# Nanobody variants against an isochorismatase-like protein

The target is an isochorismatase-like domain-containing protein from Bdelloidea.

Target sequence: MSSKVDISTTTTLIVIDVQKGFRDEQYWGGHRCTPDLEQNITKLLTGFRKAHLPIIHVKHDSIIPTSPLRPSNAGNEIEDYAKPLATNNEPLLHKSVNSAFIGTDLEKRLREQGTSTLVIVGYTTNHCCETTARMANNLGFNVFFVRDATATFDRHFEGKTIKANEVHFNTLATLNEEFATIITSQEILEAITKL

Starting nanobody, numbered sequentially along the chain: EVQLVESGGGLVQPGRSLTLSCAASGFTVSTRVMGWYRQAPGKQRELVAAISNYGTGYADSVKGRFTISRDNAKNSIYLQMNSLRPEDTALYYCAILPPWHSSSPRSGNARYWGQGTQVTVSS

Predicted starting complex, target first:
């Protein structure tokens, strides 16, 4: 059961690590969940731009020599559908750890622009998105975590494969209420049009 | 069933070279991060070198002397060890490594699948 969602005019979309390197699903552990990820992120970007709400992009510059997300690798490039729009003042921040707040000026930017609420989308549900959501909550921000605009992969633990949908669901469950409100992209879009 | 079989160890004099081989079965090496660990007597196991489709990495103690490579047709990885030193003496293990997001690539989370191959460097 979902309830109506109120989105404040002080809401910022945070687009985390939507990079070409995540196309290599086998590298990340197996199949990816969230089949409509591209479509939903595209709709959210369009909606936030039309509503004149801020968007901040975050990209991961891996320091791990074997990672497709190293700056020197083609996988570091942001997906075409998620690139900052140059004419819309959409900052792009670079990080090398899981939290988008560490080693960046994200908190400073959010405070200066009067942001009270974050909408989190991108990769991966249980690493960079989750870490950033938890830290944002501890820093005093309200957090919407978009279940159909975040994604993760199969994980292997103690000889077992945990399917991406199960990893995703468990992450949502542990974030829910304590750290974030779990929401769909459609619910966010509908709330934005009422502003 | 995943299997990793190391070979090529031996006794060598300082300054000489050795090539270690790791034959893999039950999976395709080109779809994974592969690496070499070593463990000297009384020491913790350490990551020596790693390779994926996206790059290679080395421990500082072996940079410039060791080279990791792979042969996809033979489903194998190799460690070329040049300018060997007594401190390189260890049991060397081939492993499948996890894809790390964070800045701590020296985690000991790799699965270990063989008995290893001994390298002894002494006069």

All structures and outcomes here are computed predictions, with no binding measurements behind them.

## H101F

What happens when H101, in the nanobody's CDR3, becomes phenylalanine?

H101F is expected to enhance affinity, and this design becomes the template for further edits. Histidine only grazes target H60 and N98. Phenylalanine nestles among target F22, W28, H60, L69, T124, H127 and C128, and its backbone hydrogen-bonds to H60. A nonpolar ring probably suits this aromatic-rich pocket, outweighing a lost contact between binder T31 and target Q26.

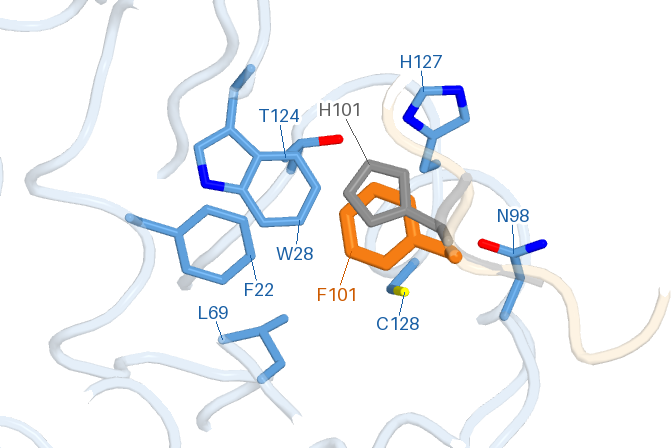
H101F, with the old side chain in gray, the new one in orange, and target residues including F22, W28 and H127 in blue. Dashes in these pictures mark polar contacts in a single prediction; the description keeps to bonds found in a majority of the models.

## Y54S

How does serine fare in place of the binder's Y54, in CDR2?

Y54S ranks far lower than the template and is dropped. Tyrosine lies against target Y27, S67 and P68 and hydrogen-bonds to D24, while its backbone bonds to N73. The variant cannot be placed reliably on the target, but serine is presumably too short to replace the ring's contacts.

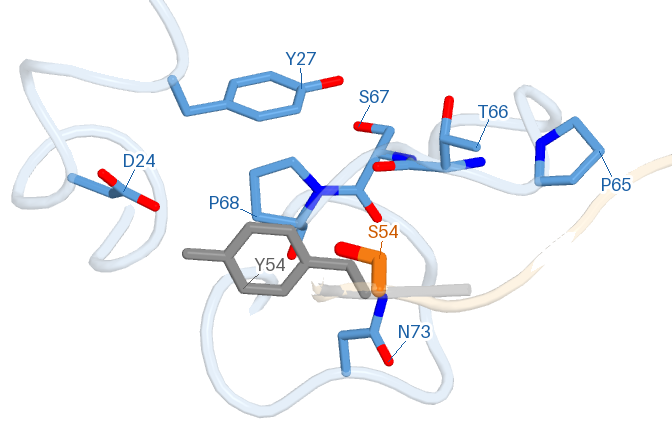
Y54S laid onto the template's pose, near target D24, Y27, S67 and P68.

## Y54H

What if position 54 takes histidine instead?

Y54H also scores far below the template, so tyrosine stays. No dependable binding arrangement emerges. Histidine is aromatic and can hydrogen-bond, which suggests that tyrosine's particular size and reach matter for covering target Y27, S67 and P68 while meeting D24.

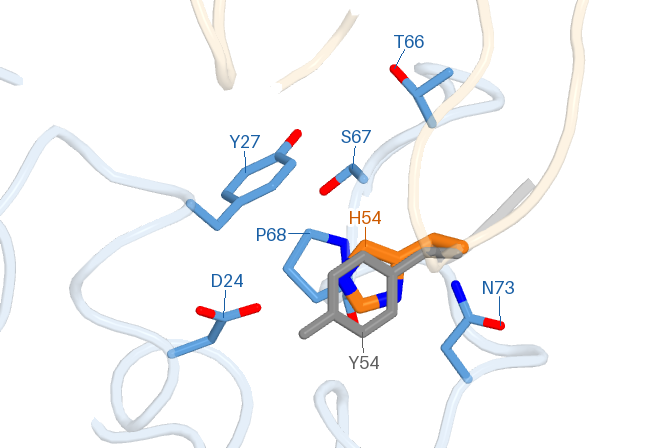
Y54H laid onto the template's pose, beside target D24, Y27 and P68.

## S52G

What does glycine do at the binder's S52, also in CDR2?

S52G is expected to reduce affinity and is not kept. Serine rests against target T66 and hydrogen-bonds to its backbone. Glycine hardly reaches T66, so losing that small polar anchor is the likely cost.

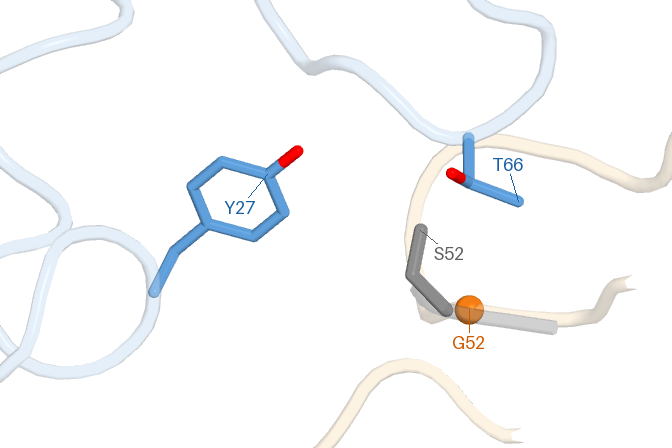
S52G beside target Y27 and T66.

## F101R

How does the design respond to arginine at CDR3 position 101?

F101R ranks far lower, and the template keeps phenylalanine. Arginine retains the backbone bond to target H60 and the packing with F22, W28 and H127, and it adds hydrogen bonds to T124 and H127. However, it gives up packing with H60, L69, T124 and C128. The new bonds probably cannot repay a looser fit and the burial of a charge.

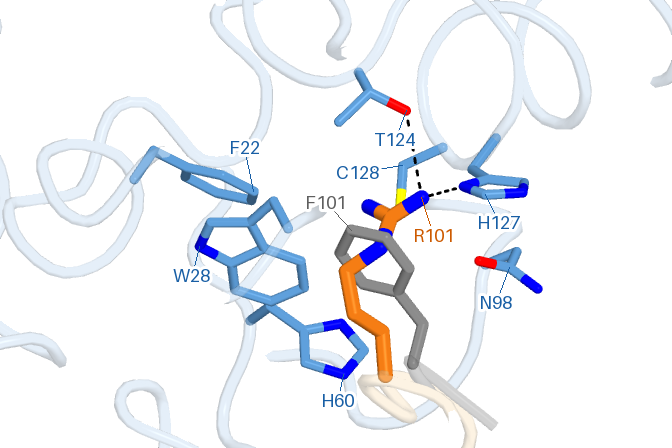
F101R among target F22, W28, H60, T124 and H127.

## R111D

What follows from reversing the charge at the binder's R111, in CDR3?

R111D scores far above the template and is carried forward with H101F. Arginine both touches and hydrogen-bonds to target H156, whereas aspartate keeps only the packing. Elsewhere, binder T31 regains target Q26, and binder Y54 loses its backbone bond to target N73. These contacts do not explain so large a gain.

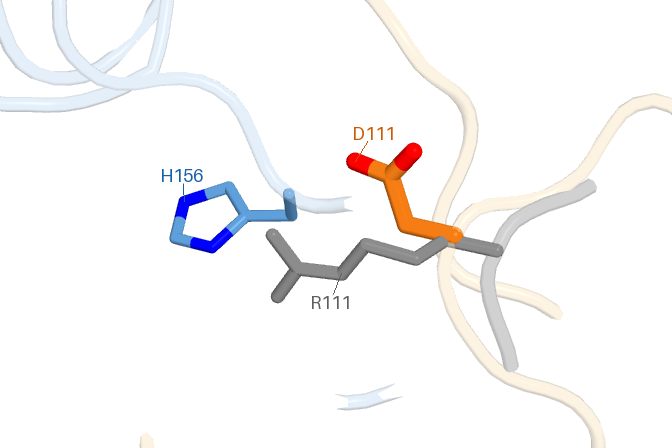
R111D next to target H156.

## S102R

How does arginine compare with serine at CDR3 position 102?

S102R ranks about level with the template and is not adopted. Serine contacts target V97 and hydrogen-bonds to N98, while arginine merely brushes I64 and N98. Gains elsewhere may compensate: binder T31 forms a backbone-to-backbone hydrogen bond with target Y27, and binder S103 settles against target I63.

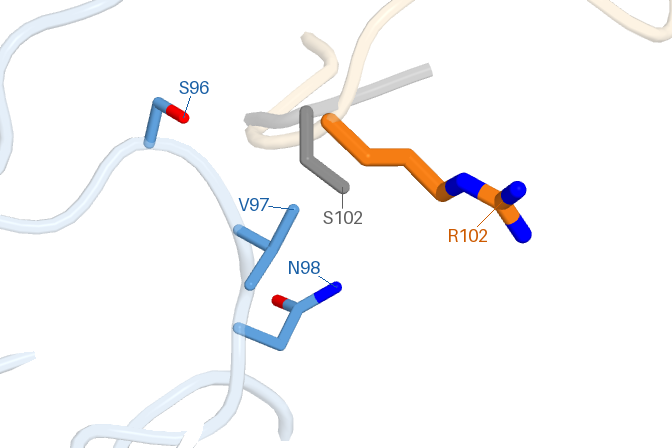
S102R near target S96, V97 and N98.

## G55S

What happens when the binder's G55, in CDR2, becomes serine?

G55S is expected to reduce affinity sharply, so glycine remains. Glycine only skims target P65 and T66, and the variant yields no trustworthy complex to compare. The loop may need a backbone shape that glycine adopts easily, though the contacts cannot establish this.

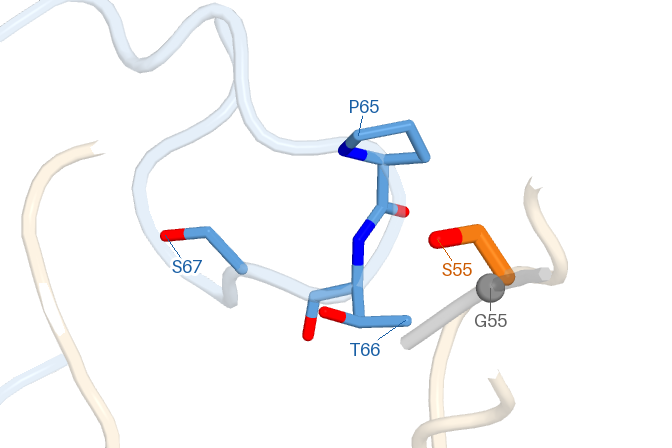
G55S laid onto the template's pose, by target P65, T66 and S67.

## S102V

How does valine fare at the binder's position 102?

S102V leaves predicted affinity about the same, and the template stands. Valine preserves the contact with target V97 but lacks serine's hydrogen bond to N98. Together with S102R, this suggests that the bond is dispensable.

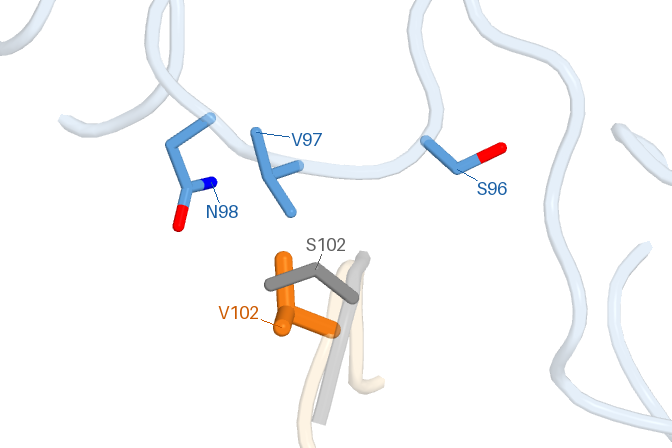
S102V alongside target S96, V97 and N98.

## Y112M

What is the effect of methionine in place of Y112, in CDR3?

Y112M scores about the same as the template, which keeps tyrosine. The ring leans on target G159, whereas methionine finds no lasting partner on the target. That contact apparently contributes little.

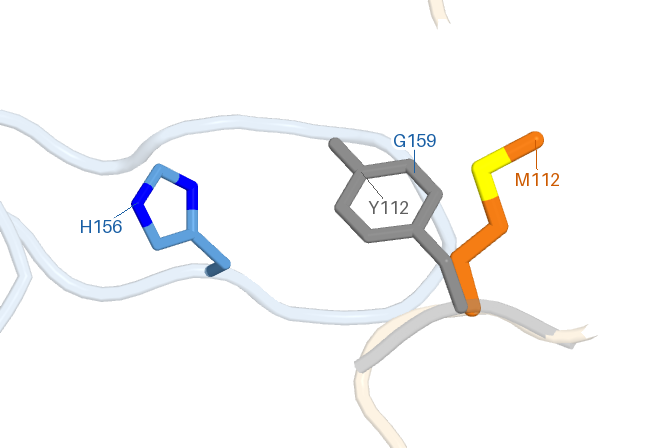
Y112M near target H156 and G159.

## G57I

What does isoleucine do at the binder's G57, in CDR2?

G57I ranks alongside the template and is not retained. Glycine scarcely meets target P65, while isoleucine sits against both P65 and T66. Binder Y54 also gains contact with target T66. There seems to be room here, but the extra packing brings no predicted benefit.

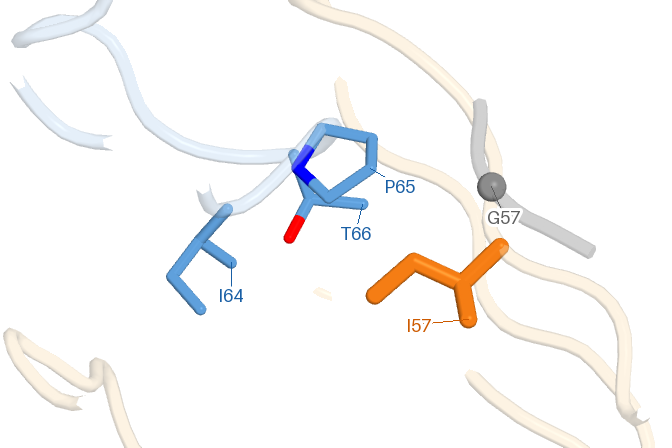
G57I beside target I64, P65 and T66.

## S52T

How does threonine compare with serine at CDR2 position 52?

S52T scores far below the template and is discarded. Threonine keeps serine's packing and hydrogen bond with target T66 and also reaches Y27, but binder V33 loses its contact with T66. The added methyl group may crowd a tight spot, although the contact changes look modest for such a drop.

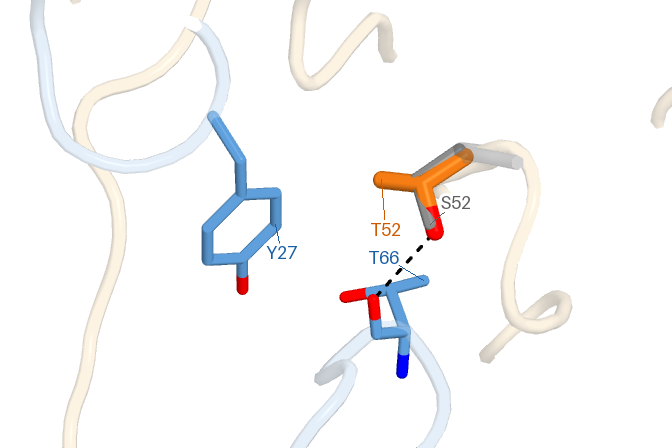
S52T with target Y27 and T66.

## W100G

What happens when W100, in CDR3, is replaced by glycine?

W100G ranks higher and joins H101F/R111D in the template. Tryptophan presses against target I64, while glycine makes only glancing contact with W28 and I64. The contacts alone do not account for the improvement. Less bulk or a freer backbone may help the loop seat neighboring binder F101.

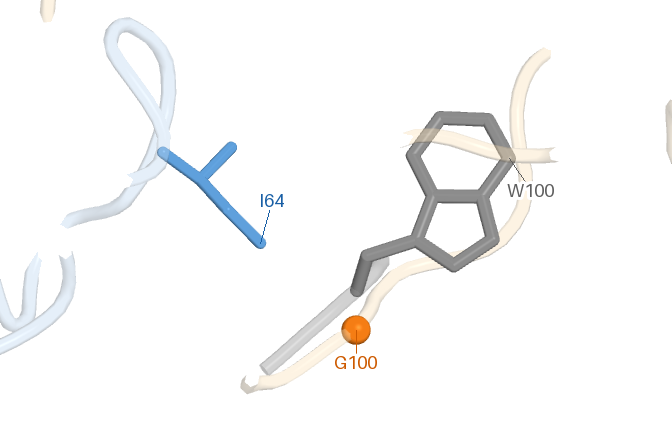
W100G next to target I64.

## S52D

What if the binder's position 52 carries aspartate?

A large reduction in affinity is expected from S52D, so serine stays. Serine bonds to the backbone of target T66, whereas the variant has no reliably modelled position on the target. Aspartate is larger, charged and normally unable to donate a side-chain hydrogen bond. Taken with S52G and S52T, this points to a need for a compact hydroxyl side chain.

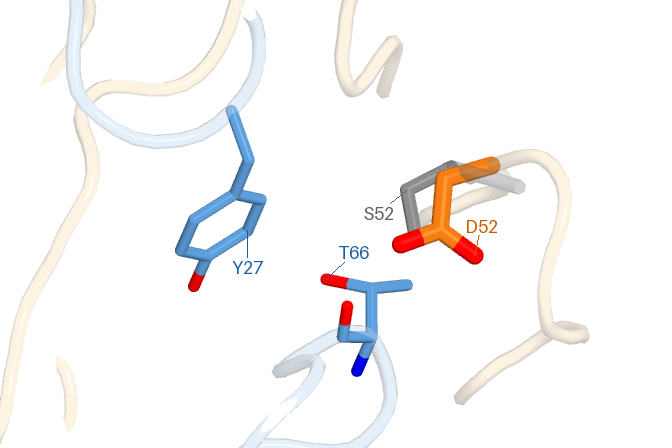
S52D laid onto the template's pose, near target Y27 and T66.

## F101H

How does histidine fare at binder position 101 with G100 and D111 present?

F101H ranks lower, and phenylalanine is retained. Histidine now occupies the pocket, contacting target W28, H127 and C128, hydrogen-bonding to H127 and keeping the backbone bond to H60. It lacks phenylalanine's packing with F22, H60, L69 and T124. As with arginine, added polar bonding seems worth less than broad nonpolar contact.

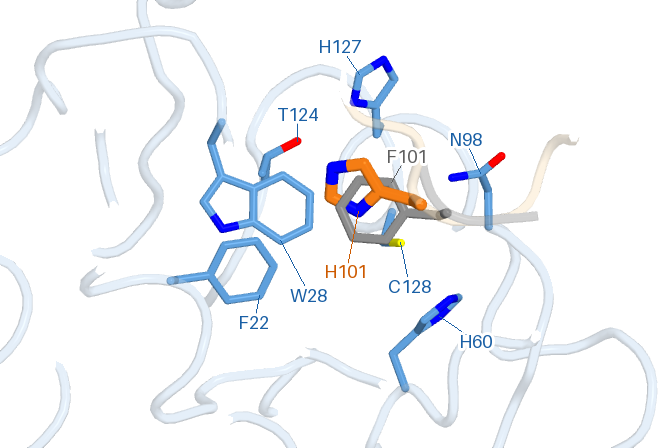
F101H among target F22, W28, H60, H127 and C128.

## T56Q

What does glutamine do in place of T56, in CDR2?

T56Q scores about even with the template, which stays unchanged. Both residues only brush target P65 and T66, so the side chain probably matters little to the interface.

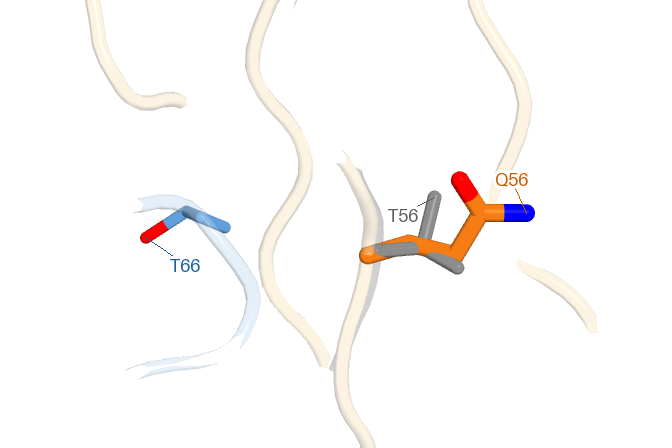
T56Q near target T66.

## W100G/H101F/R111D

The best design overall is W100G/H101F/R111D, which ranks far higher than the start and has a confidently predicted interface.

Its sequence: EVQLVESGGGLVQPGRSLTLSCAASGFTVSTRVMGWYRQAPGKQRELVAAISNYGTGYADSVKGRFTISRDNAKNSIYLQMNSLRPEDTALYYCAILPPGFSSSPRSGNADYWGQGTQVTVSS

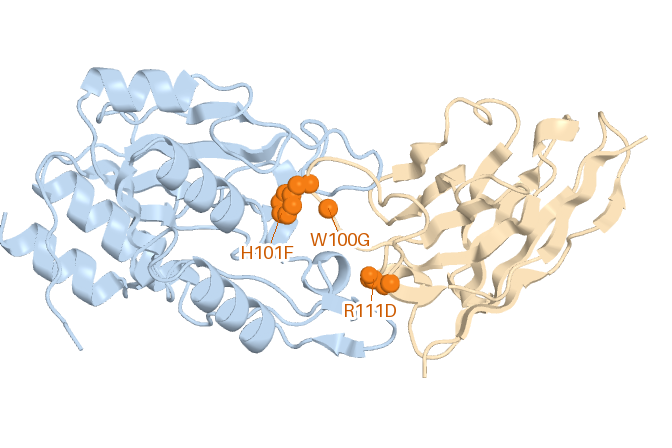
The whole complex, with the target in pale blue, the binder in pale orange and the W100G/H101F/R111D edits as orange spheres.

## What this target wants from a binder

In CDR3, the predictions favor a nonpolar aromatic ring at binder position 101, filling the target pocket lined by F22, W28, H60, L69, T124, H127 and C128. They prefer glycine to tryptophan at 100 and strongly prefer aspartate to arginine at 111, beside target H156, although the reasons for both are uncertain.

In CDR2, they favor serine at 52 to bond with the backbone of target T66, tyrosine at 54 to engage target D24, Y27, S67 and P68, and glycine at 55. Binder T31, V33 and P99 add packing around target Q26, Y27, W28 and T66, but their preferences are untested.

Binder positions 56, 57, 102 and 112 tolerate the edits tried without benefiting. The predictions argue against polar or charged replacements for F101, smaller residues at 54, serine at 55, and either trimming or enlarging S52. Extra contacts or hydrogen bonds alone do not ensure a higher rank.